# Designing a minibinder for a Heyndrickxia SLAP domain-containing protein

The site on this target, a SLAP domain-containing protein from Heyndrickxia, mixes tryptophans and aliphatic side chains with acidic and basic ones. A binder must bury oily surface without stranding polar groups that give up their water. These structures and outcomes are computed predictions, untested by experiment.

Target sequence: MQNLQFERAWDKTISEKDRERINNVFLKTNSSTNRGIQFTPLWQAVNHKSELLVTTLIQNFSEQTLIFNNRKLLYFKNNKLIAEHIFSIPNLLVERNTSIPWTFIFPVNSVLQQADLLNGYIEMDEKNN

Starting binder: SEKEKFEKGLKELDKLAEEVAKYPNVEEGLISALALPYARLAETGKYDKESAKKILEFLKSQQ

Predicted starting complex, target first:
């Protein structure tokens, strides 16, 4: 049984429409046959600093708490590596059987191309386990 | 025009992001959540005033 959690600032600040959309994605993707860690795409954008904003539903189908301590994440579009960055987010804990939305911000210098950045997906680099 | 509406929305988001940056010790969760107004603008061409209001209220409540 999976749980959907919202981090404190998310819980207080997101719109009702966005909350409903996240819940719907969670319900559609919450399957007992899923395994491991999955990053289910929600939204992508580029901000005023040209940073790539990748909003994902982090889904922990394992029995171990997922933490982000020097964790390398890869952003792909059509199987092409677009960006990679090492994330340390000490207050982000994804407990067993828990899904939580989060935005990973890829700095402009980590982005390997200047155009065609949206509609991709994140994978965790398993070598850093 | 639609282009003018999008660019106006982007200016409002840039203003919001600069206002957020003025606060000390902004939580990473809030910075993470700030992406959603940018995503809605990209998706719809519209500025998400509801989220912006909640973001500013959250910041003020933390001070």
């Amino acid at each position: 049984m999976q749980n959907l959690q919202f981090e404190r600032a998310w819980d207080k600040t997101i719109s009702e429409k966005d909350r409903e959309r996240i819940n719907n994605v969670f319900l559609k993707t919450n399957s007992s046959t899923n395994r491991g860690i999955q990053f289910t795409p929600l939204w992508q954008a580029v901000n005023h600093k040209s940073e790539l904003l990748v909003t994902t539903l982090i889904q922990n189908f394992s029995e171990q708490t997922l933490i982000f301590n020097n964790r390398k994440l890869l952003y792909f579009k059509n199987n092409k590596l677009i960006a990679e960055h090492i994330f340390s987010i000490p207050n982000l804990l994804v407990e067993r059987n828990t899904s939580i939305p989060w935005t990973f911000i890829f700095p402009v210098n980590s982005v390997l191309q200047q155009a065609d950045l949206l509609n991709g997906y994140i994978e965790m680099d398993e070598k850093n386990n | 025009s639609e282009k003018e509406k999008f660019e106006k929305g982007l200016k409002e988001l840039d203003k919001l992001a600069e206002e957020v940056a003025k606060y000390p010790n902004v939580e990473e969760g809030l910075i993470s959540a700030l992406a959603l107004p940018y995503a809605r603008l990209a998706e719809t061409g519209k500025y998400d005033k509801e989220s912006a209001k909640k973001i500013l209220e959250f910041l003020k409540s933390q001070q």

The binder has three helices, and the second supplies most of the contacts. Each mutant is made from, and compared with, the working design, meaning the best binder so far.

## Phenylalanine in place of Leu36, tyrosine in place of Lys54

Does this mutant hold the target more tightly?

Result: Seemingly not; its predicted grip loosens greatly. The binder's Leu36, in helix 2, nestles among target Trp10, Ile14, Asp18, Trp43 and Thr55, while phenylalanine misses Ile14 and Thr55. In helix 3, tyrosine still meets target Thr13 but lacks lysine's hydrogen bond to the Ile14 backbone. Either ring may fit poorly.

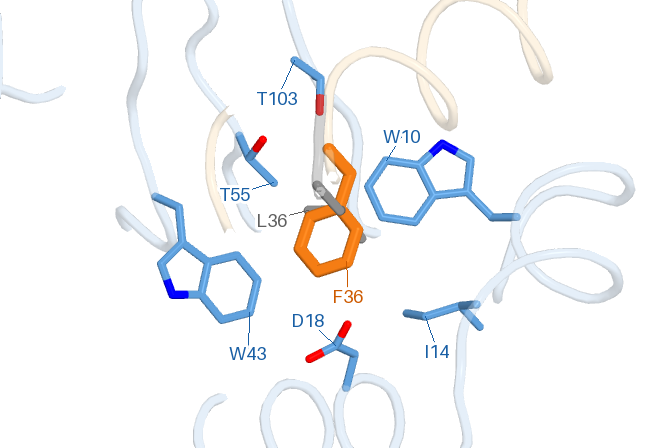
Phenylalanine in place of Leu36 near target Trp10, Ile14 and Trp43, with the old side chain gray, the new orange and target residues blue. Each close-up shows one of several predicted models, with close polar atoms joined by dashes; a bond that most other predictions lack is treated as absent in the text.

## Phenylalanine in place of Leu36, aspartate in place of Ser51

Is this pair expected to increase affinity?

Result: No; a decrease is expected. Phenylalanine now retains only target Ile14 and Trp43, suggesting that a flat ring cannot follow the surface as branched leucine does. The binder's Ser51 grazes target Thr13, Ile14 and Ser15, whereas aspartate makes no lasting contact. Either mutation could contribute.

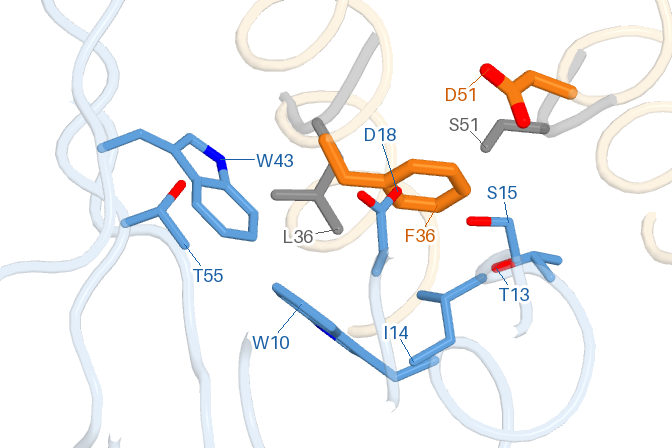
Phenylalanine in place of Leu36 and aspartate in place of Ser51, with target Trp10, Ile14, Ser15 and Trp43.

## Asparagine in place of Leu30

Does this mutation make the association less stable?

Result: Yes, the modelled association becomes less stable. Leu30, in the binder's helix 2, rests against target Ala9, which asparagine hardly reaches. An amide is probably a poor partner for a methyl group. The neighboring binder Gly29 also loses its backbone hydrogen bond to target Trp10.

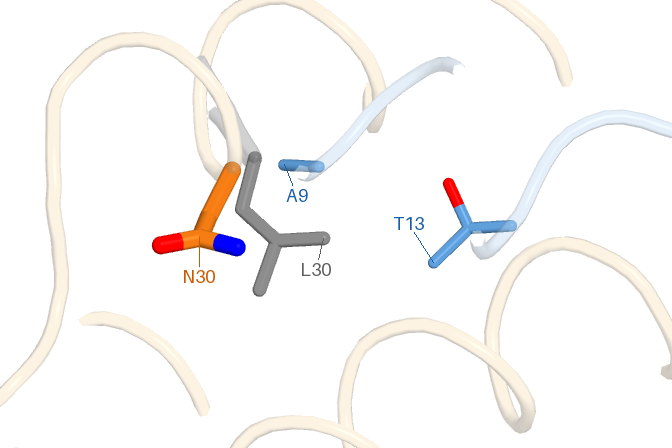
Asparagine in place of Leu30, near target Ala9 and Thr13.

## Arginine in place of Glu50, lysine in place of Phe58

Does this mutant grip the target more firmly?

Result: Seemingly not; the computed grip loosens. In the binder's helix 3, Phe58 covers target Arg8, Ala9, Lys12 and Thr13. Lysine keeps only the Thr13 packing and brings its positive charge near Lys12. This is the likelier cause, since position 50 makes no regular target contact before or after.

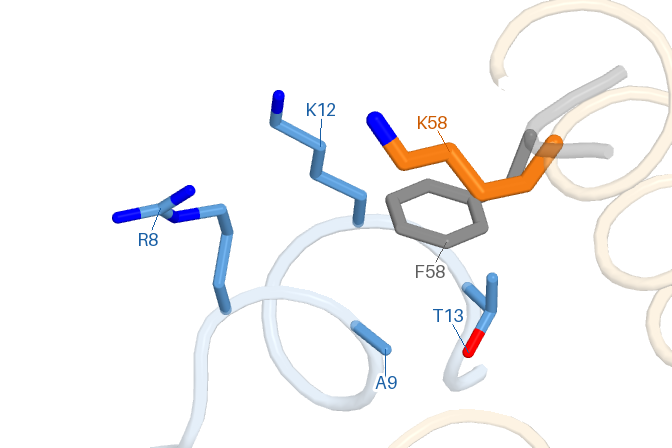
Lysine in place of Phe58, near target Arg8, Ala9, Lys12 and Thr13.

## Arginine in place of Leu36, tryptophan in place of Tyr38

Are these mutations expected to raise affinity?

Result: No; a large decrease is expected. Arginine forms hydrogen bonds with target Thr13 but abandons Asp18, Trp43 and Thr55, and its charge may be costly in such oily surroundings. Further along helix 2, tryptophan preserves Tyr38's contacts with target Asn47 and Leu53 but replaces a hydrogen bond to His48 with packing.

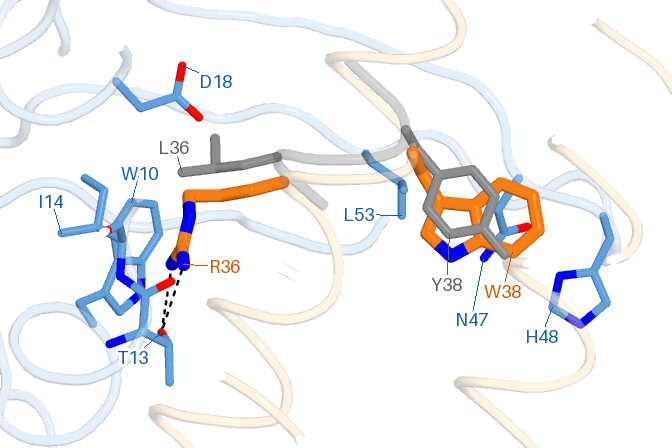
Arginine in place of Leu36 and tryptophan in place of Tyr38, with target Trp10, Thr13, His48 and Leu53.

## Isoleucine in place of Glu27, methionine in place of Leu36

Does this pair destabilize the complex?

Result: Yes, predicted stability falls. Isoleucine removes a like charge near target Glu7, but also the binder loop's salt bridge to target Arg8. Methionine, though nonpolar, misses target Ile14 and Thr55, hinting that shape matters at position 36. The two effects cannot be separated.

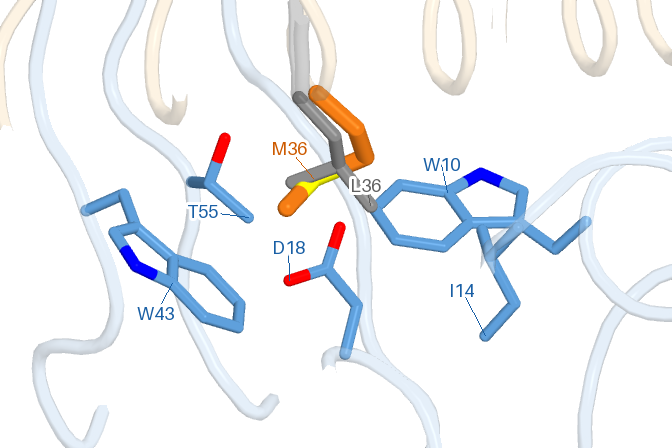
Methionine in place of Leu36, among target Trp10, Ile14, Asp18, Trp43 and Thr55.

## Asparagine in place of Glu43

Does this mutant hold on more tightly?

Result: Seemingly not; its modelled hold weakens. The binder's Glu43, late in helix 2, forms a salt bridge with target Arg21. Shorter, neutral asparagine loses it and only brushes target Trp43. Charge, reach or asparagine's lower preference for helices could be responsible.

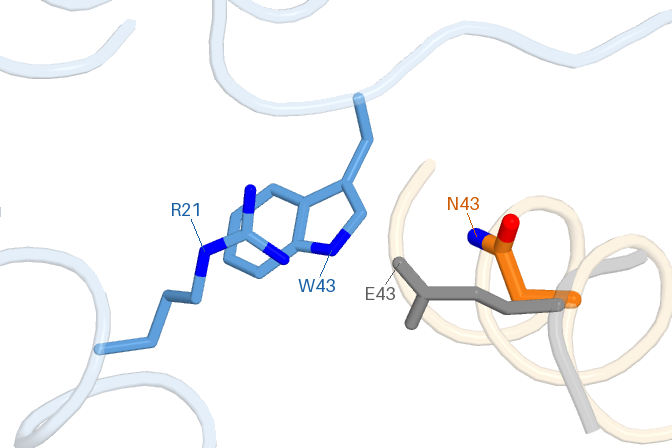
Asparagine in place of Glu43, near target Arg21 and Trp43.

## Lysine in place of Asn25, histidine in place of Arg40

Is this pair expected to increase affinity?

Result: Yes, an increase is expected. The binder's Arg40, in helix 2, forms a salt bridge with target Asp18 but lies near the positive Lys17 and Arg21. Histidine hydrogen-bonds to Asp18 and packs against it and target Trp43, plausibly keeping a polar partner with less repulsion. Loop position 25 stays off the interface, though an indirect contribution is possible. Both mutations enter the working design.

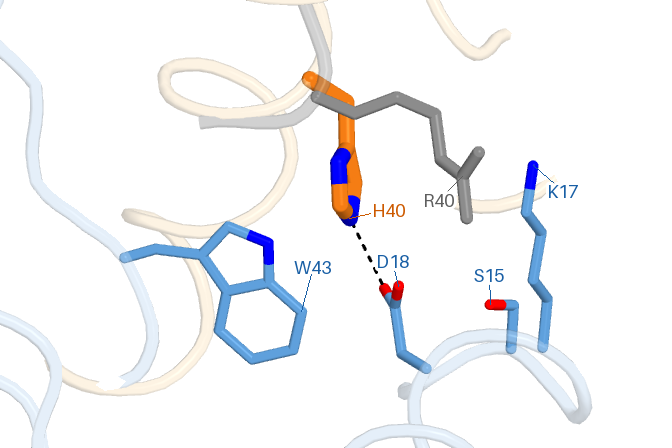
Histidine in place of Arg40, near target Lys17, Asp18 and Trp43.

## Valine in place of Gly29, tyrosine in place of Ala33

Do these mutations make the association less stable?

Result: Yes, it is predicted to become much less stable. Valine touches target Glu7, Ala9 and Trp102 but loses glycine's backbone hydrogen bond to Trp10. Tyrosine extends beyond alanine's Trp10 contact to Thr13 and Ile14. Meanwhile, binder Ser32 stops packing against Trp10, and binder Leu36 against Ile14. The added bulk may wedge helix 2 out of position.

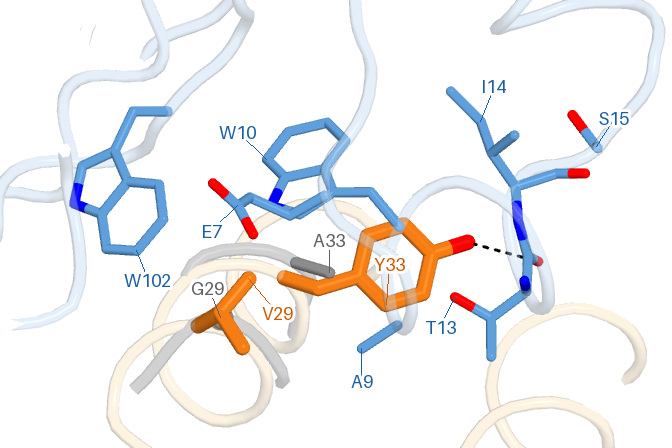
Valine in place of Gly29 and tyrosine in place of Ala33, with target Trp10, Thr13 and Trp102.

## Alanine in place of Gly29, glycine in place of Gln62

Does this mutant hold the target more tightly?

Result: Seemingly yes; its predicted grip tightens. Alanine keeps the backbone hydrogen bond to target Trp10 and adds packing against Glu7 and Trp102. One methyl group may fill spare room while also steadying helix 2. Near the binder's end, glycine gives up Gln62's hydrogen bond to target Arg8. The gain belongs to the pair, and both are carried forward.

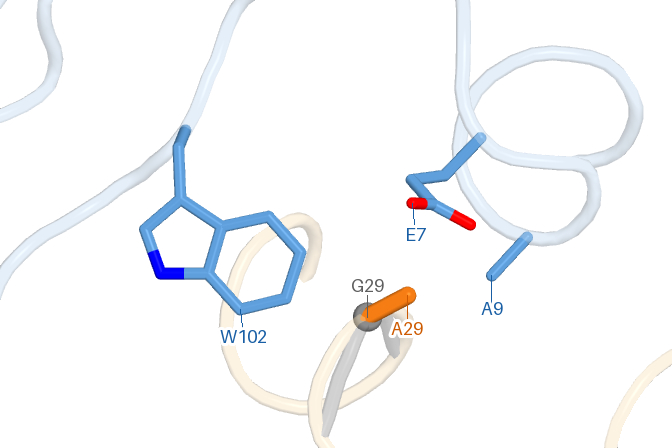
Alanine in place of Gly29, near target Glu7, Ala9 and Trp102.

## Glutamate in place of Asp14, glutamine in place of Ser32

Are these mutations expected to improve affinity?

Result: No; a decrease is expected. In the binder's helix 1, glutamate lies against target His48 as aspartate does. In helix 2, Ser32 hydrogen-bonds to target Trp10 and the Thr103 backbone. Glutamine loses both of those side-chain bonds while keeping its own backbone bond to Thr103, perhaps because it is too long for the serine's geometry.

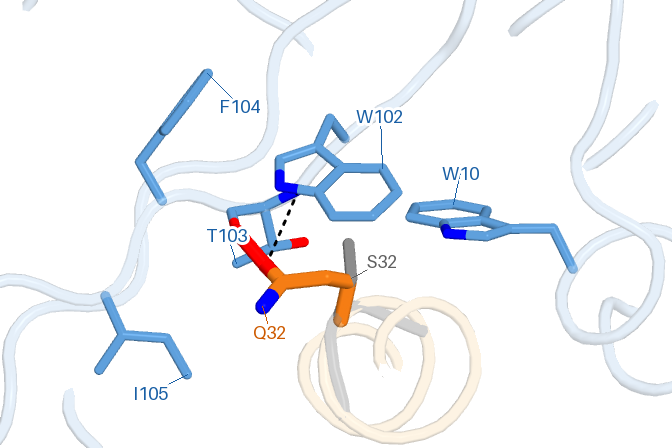
Glutamine in place of Ser32, near target Trp10, Trp102 and Thr103.

## Glutamate in place of Asp14

Does this mutation alone make the association less stable?

Result: No, the computed association becomes more stable. Position 14 still meets target His48, binder Leu10 joins it there, and binder Lys54 regains its hydrogen bond to the target's Ile14 backbone. Glutamate's longer reach and greater preference for helices may seat the binder better. It joins the working design, and the comparison attributes the previous decline to glutamine at position 32.

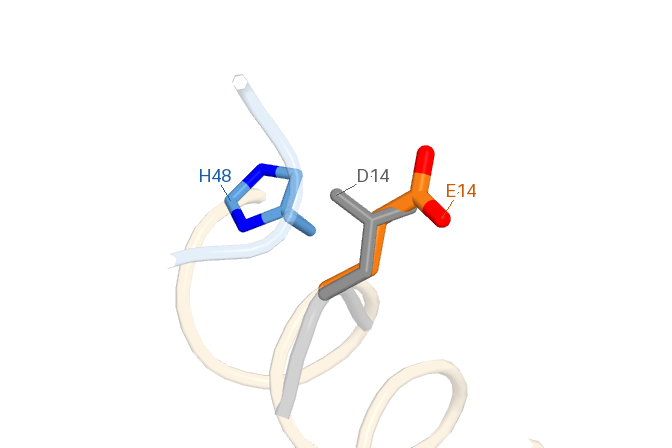
Glutamate in place of Asp14, beside target His48.

## Glutamine in place of Glu43

Does this mutant grip more tightly?

Result: Seemingly not; its predicted grip stays similar, and glutamate is retained. Glutamine loses the salt bridge and only skims target Arg21 and Trp43. Since asparagine here lowers predicted affinity, length or helix preference may matter more than charge.

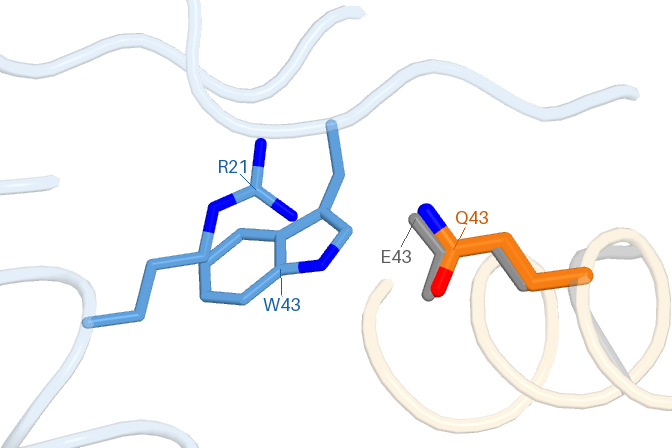
Glutamine in place of Glu43, near target Arg21 and Trp43.

## Glutamine in place of both Ser32 and Gly62

Is this pair expected to increase affinity?

Result: No; a decrease is expected. Glutamine at binder position 32 again lacks serine's side-chain hydrogen bonds to target Trp10 and Thr103, and extra packing against Thr103 apparently cannot compensate. Restoring glutamine at position 62 brings no lasting target contact.

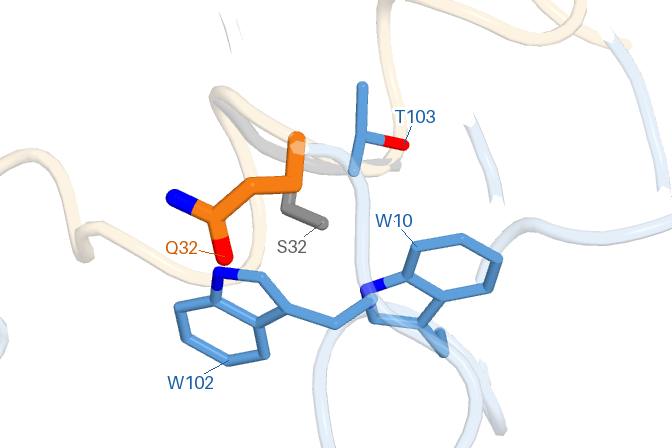
Glutamine in place of Ser32, near target Trp10, Trp102 and Thr103.

## Glutamate in place of Pro24, glutamine in place of Gly62

Do these mutations destabilize the association?

Result: No, modelled stability is about the same, and neither is kept. Binder loop position 24 remains off the interface, and glutamine only grazes target Arg8. Both positions appear tolerant, which again points to position 32 in the preceding mutant.

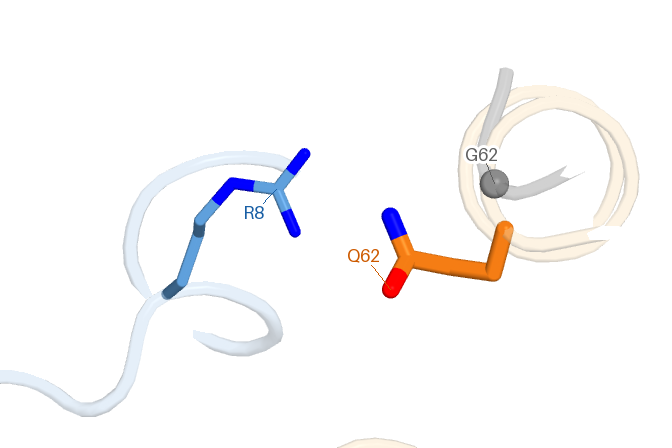
Glutamine in place of Gly62, near target Arg8.

## Phenylalanine in place of Pro37

Does this mutant hold on more firmly?

Result: Seemingly not; its computed grip loosens. Neither side chain makes regular contact with the target. However, the binder's adjacent Leu36 trades target Ile14 for Thr55, and binder Lys54 loses its bond to the Ile14 backbone. Proline may shape helix 2 in a way that positions its neighbors.

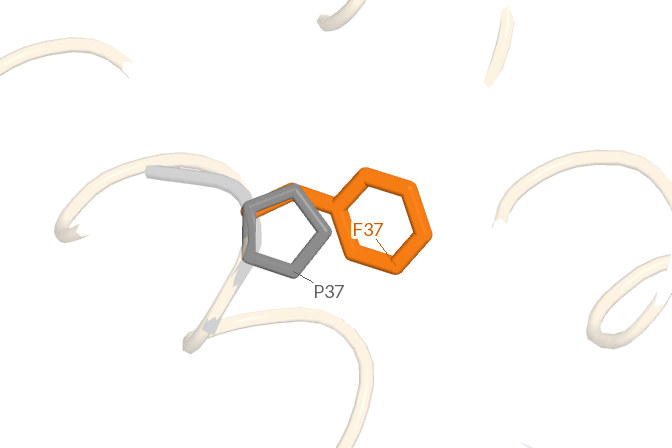
Phenylalanine in place of Pro37, with no target residue close enough to draw.

## Threonine in place of Tyr23, phenylalanine in place of Leu41

Are these mutations expected to raise affinity?

Result: No; a decrease is expected. Both positions, in a loop and helix 2 respectively, stay off the interface, although binder Leu10 loses its contact with target His48. The contacts explain little here; the binder's internal packing may be disturbed.

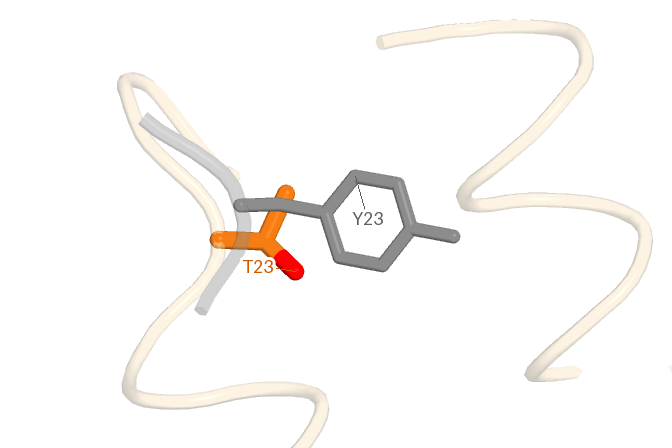
Threonine in place of Tyr23, with no target residue close enough to draw.

## Threonine in place of Lys54

Does this mutation make the association less stable?

Result: No, predicted stability is about the same, and lysine stays. Threonine preserves helix 3's packing against target Thr13 but loses the hydrogen bond to the Ile14 backbone, suggesting that this bond is dispensable.

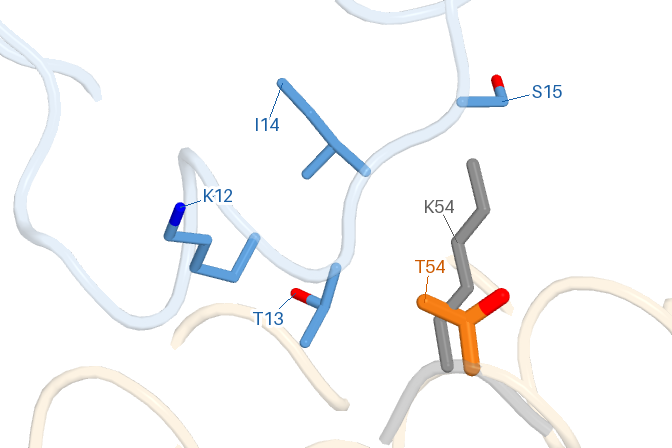
Threonine in place of Lys54, near target Lys12, Thr13, Ile14 and Ser15.

## What this target wants from a binder

The best design carries glutamate in place of Asp14, lysine in place of Asn25, alanine in place of Gly29, histidine in place of Arg40 and glycine in place of Gln62. Its interface is modelled with confidence, and it is predicted to bind far better than the starting binder.

Final binder: SEKEKFEKGLKELEKLAEEVAKYPKVEEALISALALPYAHLAETGKYDKESAKKILEFLKSGQ

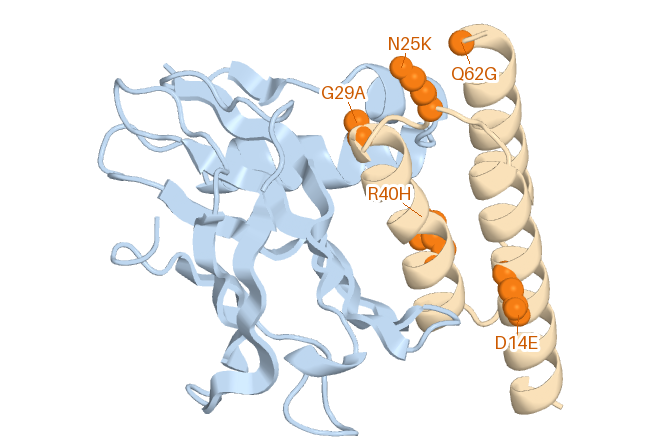
The final complex, with the target pale blue, the binder pale orange and side chains that differ from the start as orange spheres.

The predictions favor a closely fitted helix 2 with small side chains around target Trp10 and Trp102: alanine at binder positions 29 and 33, and a hydrogen-bonding serine at 32. They favor leucine at 36, between target Trp10, Ile14 and Trp43, where every replacement belongs to a mutant with lower predicted affinity. Binder Leu30 and Phe58 provide nonpolar cover for target Ala9.

Around this core, the predictions favor glutamate at binder position 14 and tyrosine at 38 beside target His48, histidine at 40 facing Asp18, and glutamate or glutamine at 43 near Arg21. Preferences drawn only from paired mutations are less certain.

They disfavor bulky residues at binder positions 29 and 33 together, glutamine at 32, asparagine at 30 or 43, and probably positive charge facing the target's lysines. Even off the interface they call for care, particularly with the binder's Pro37.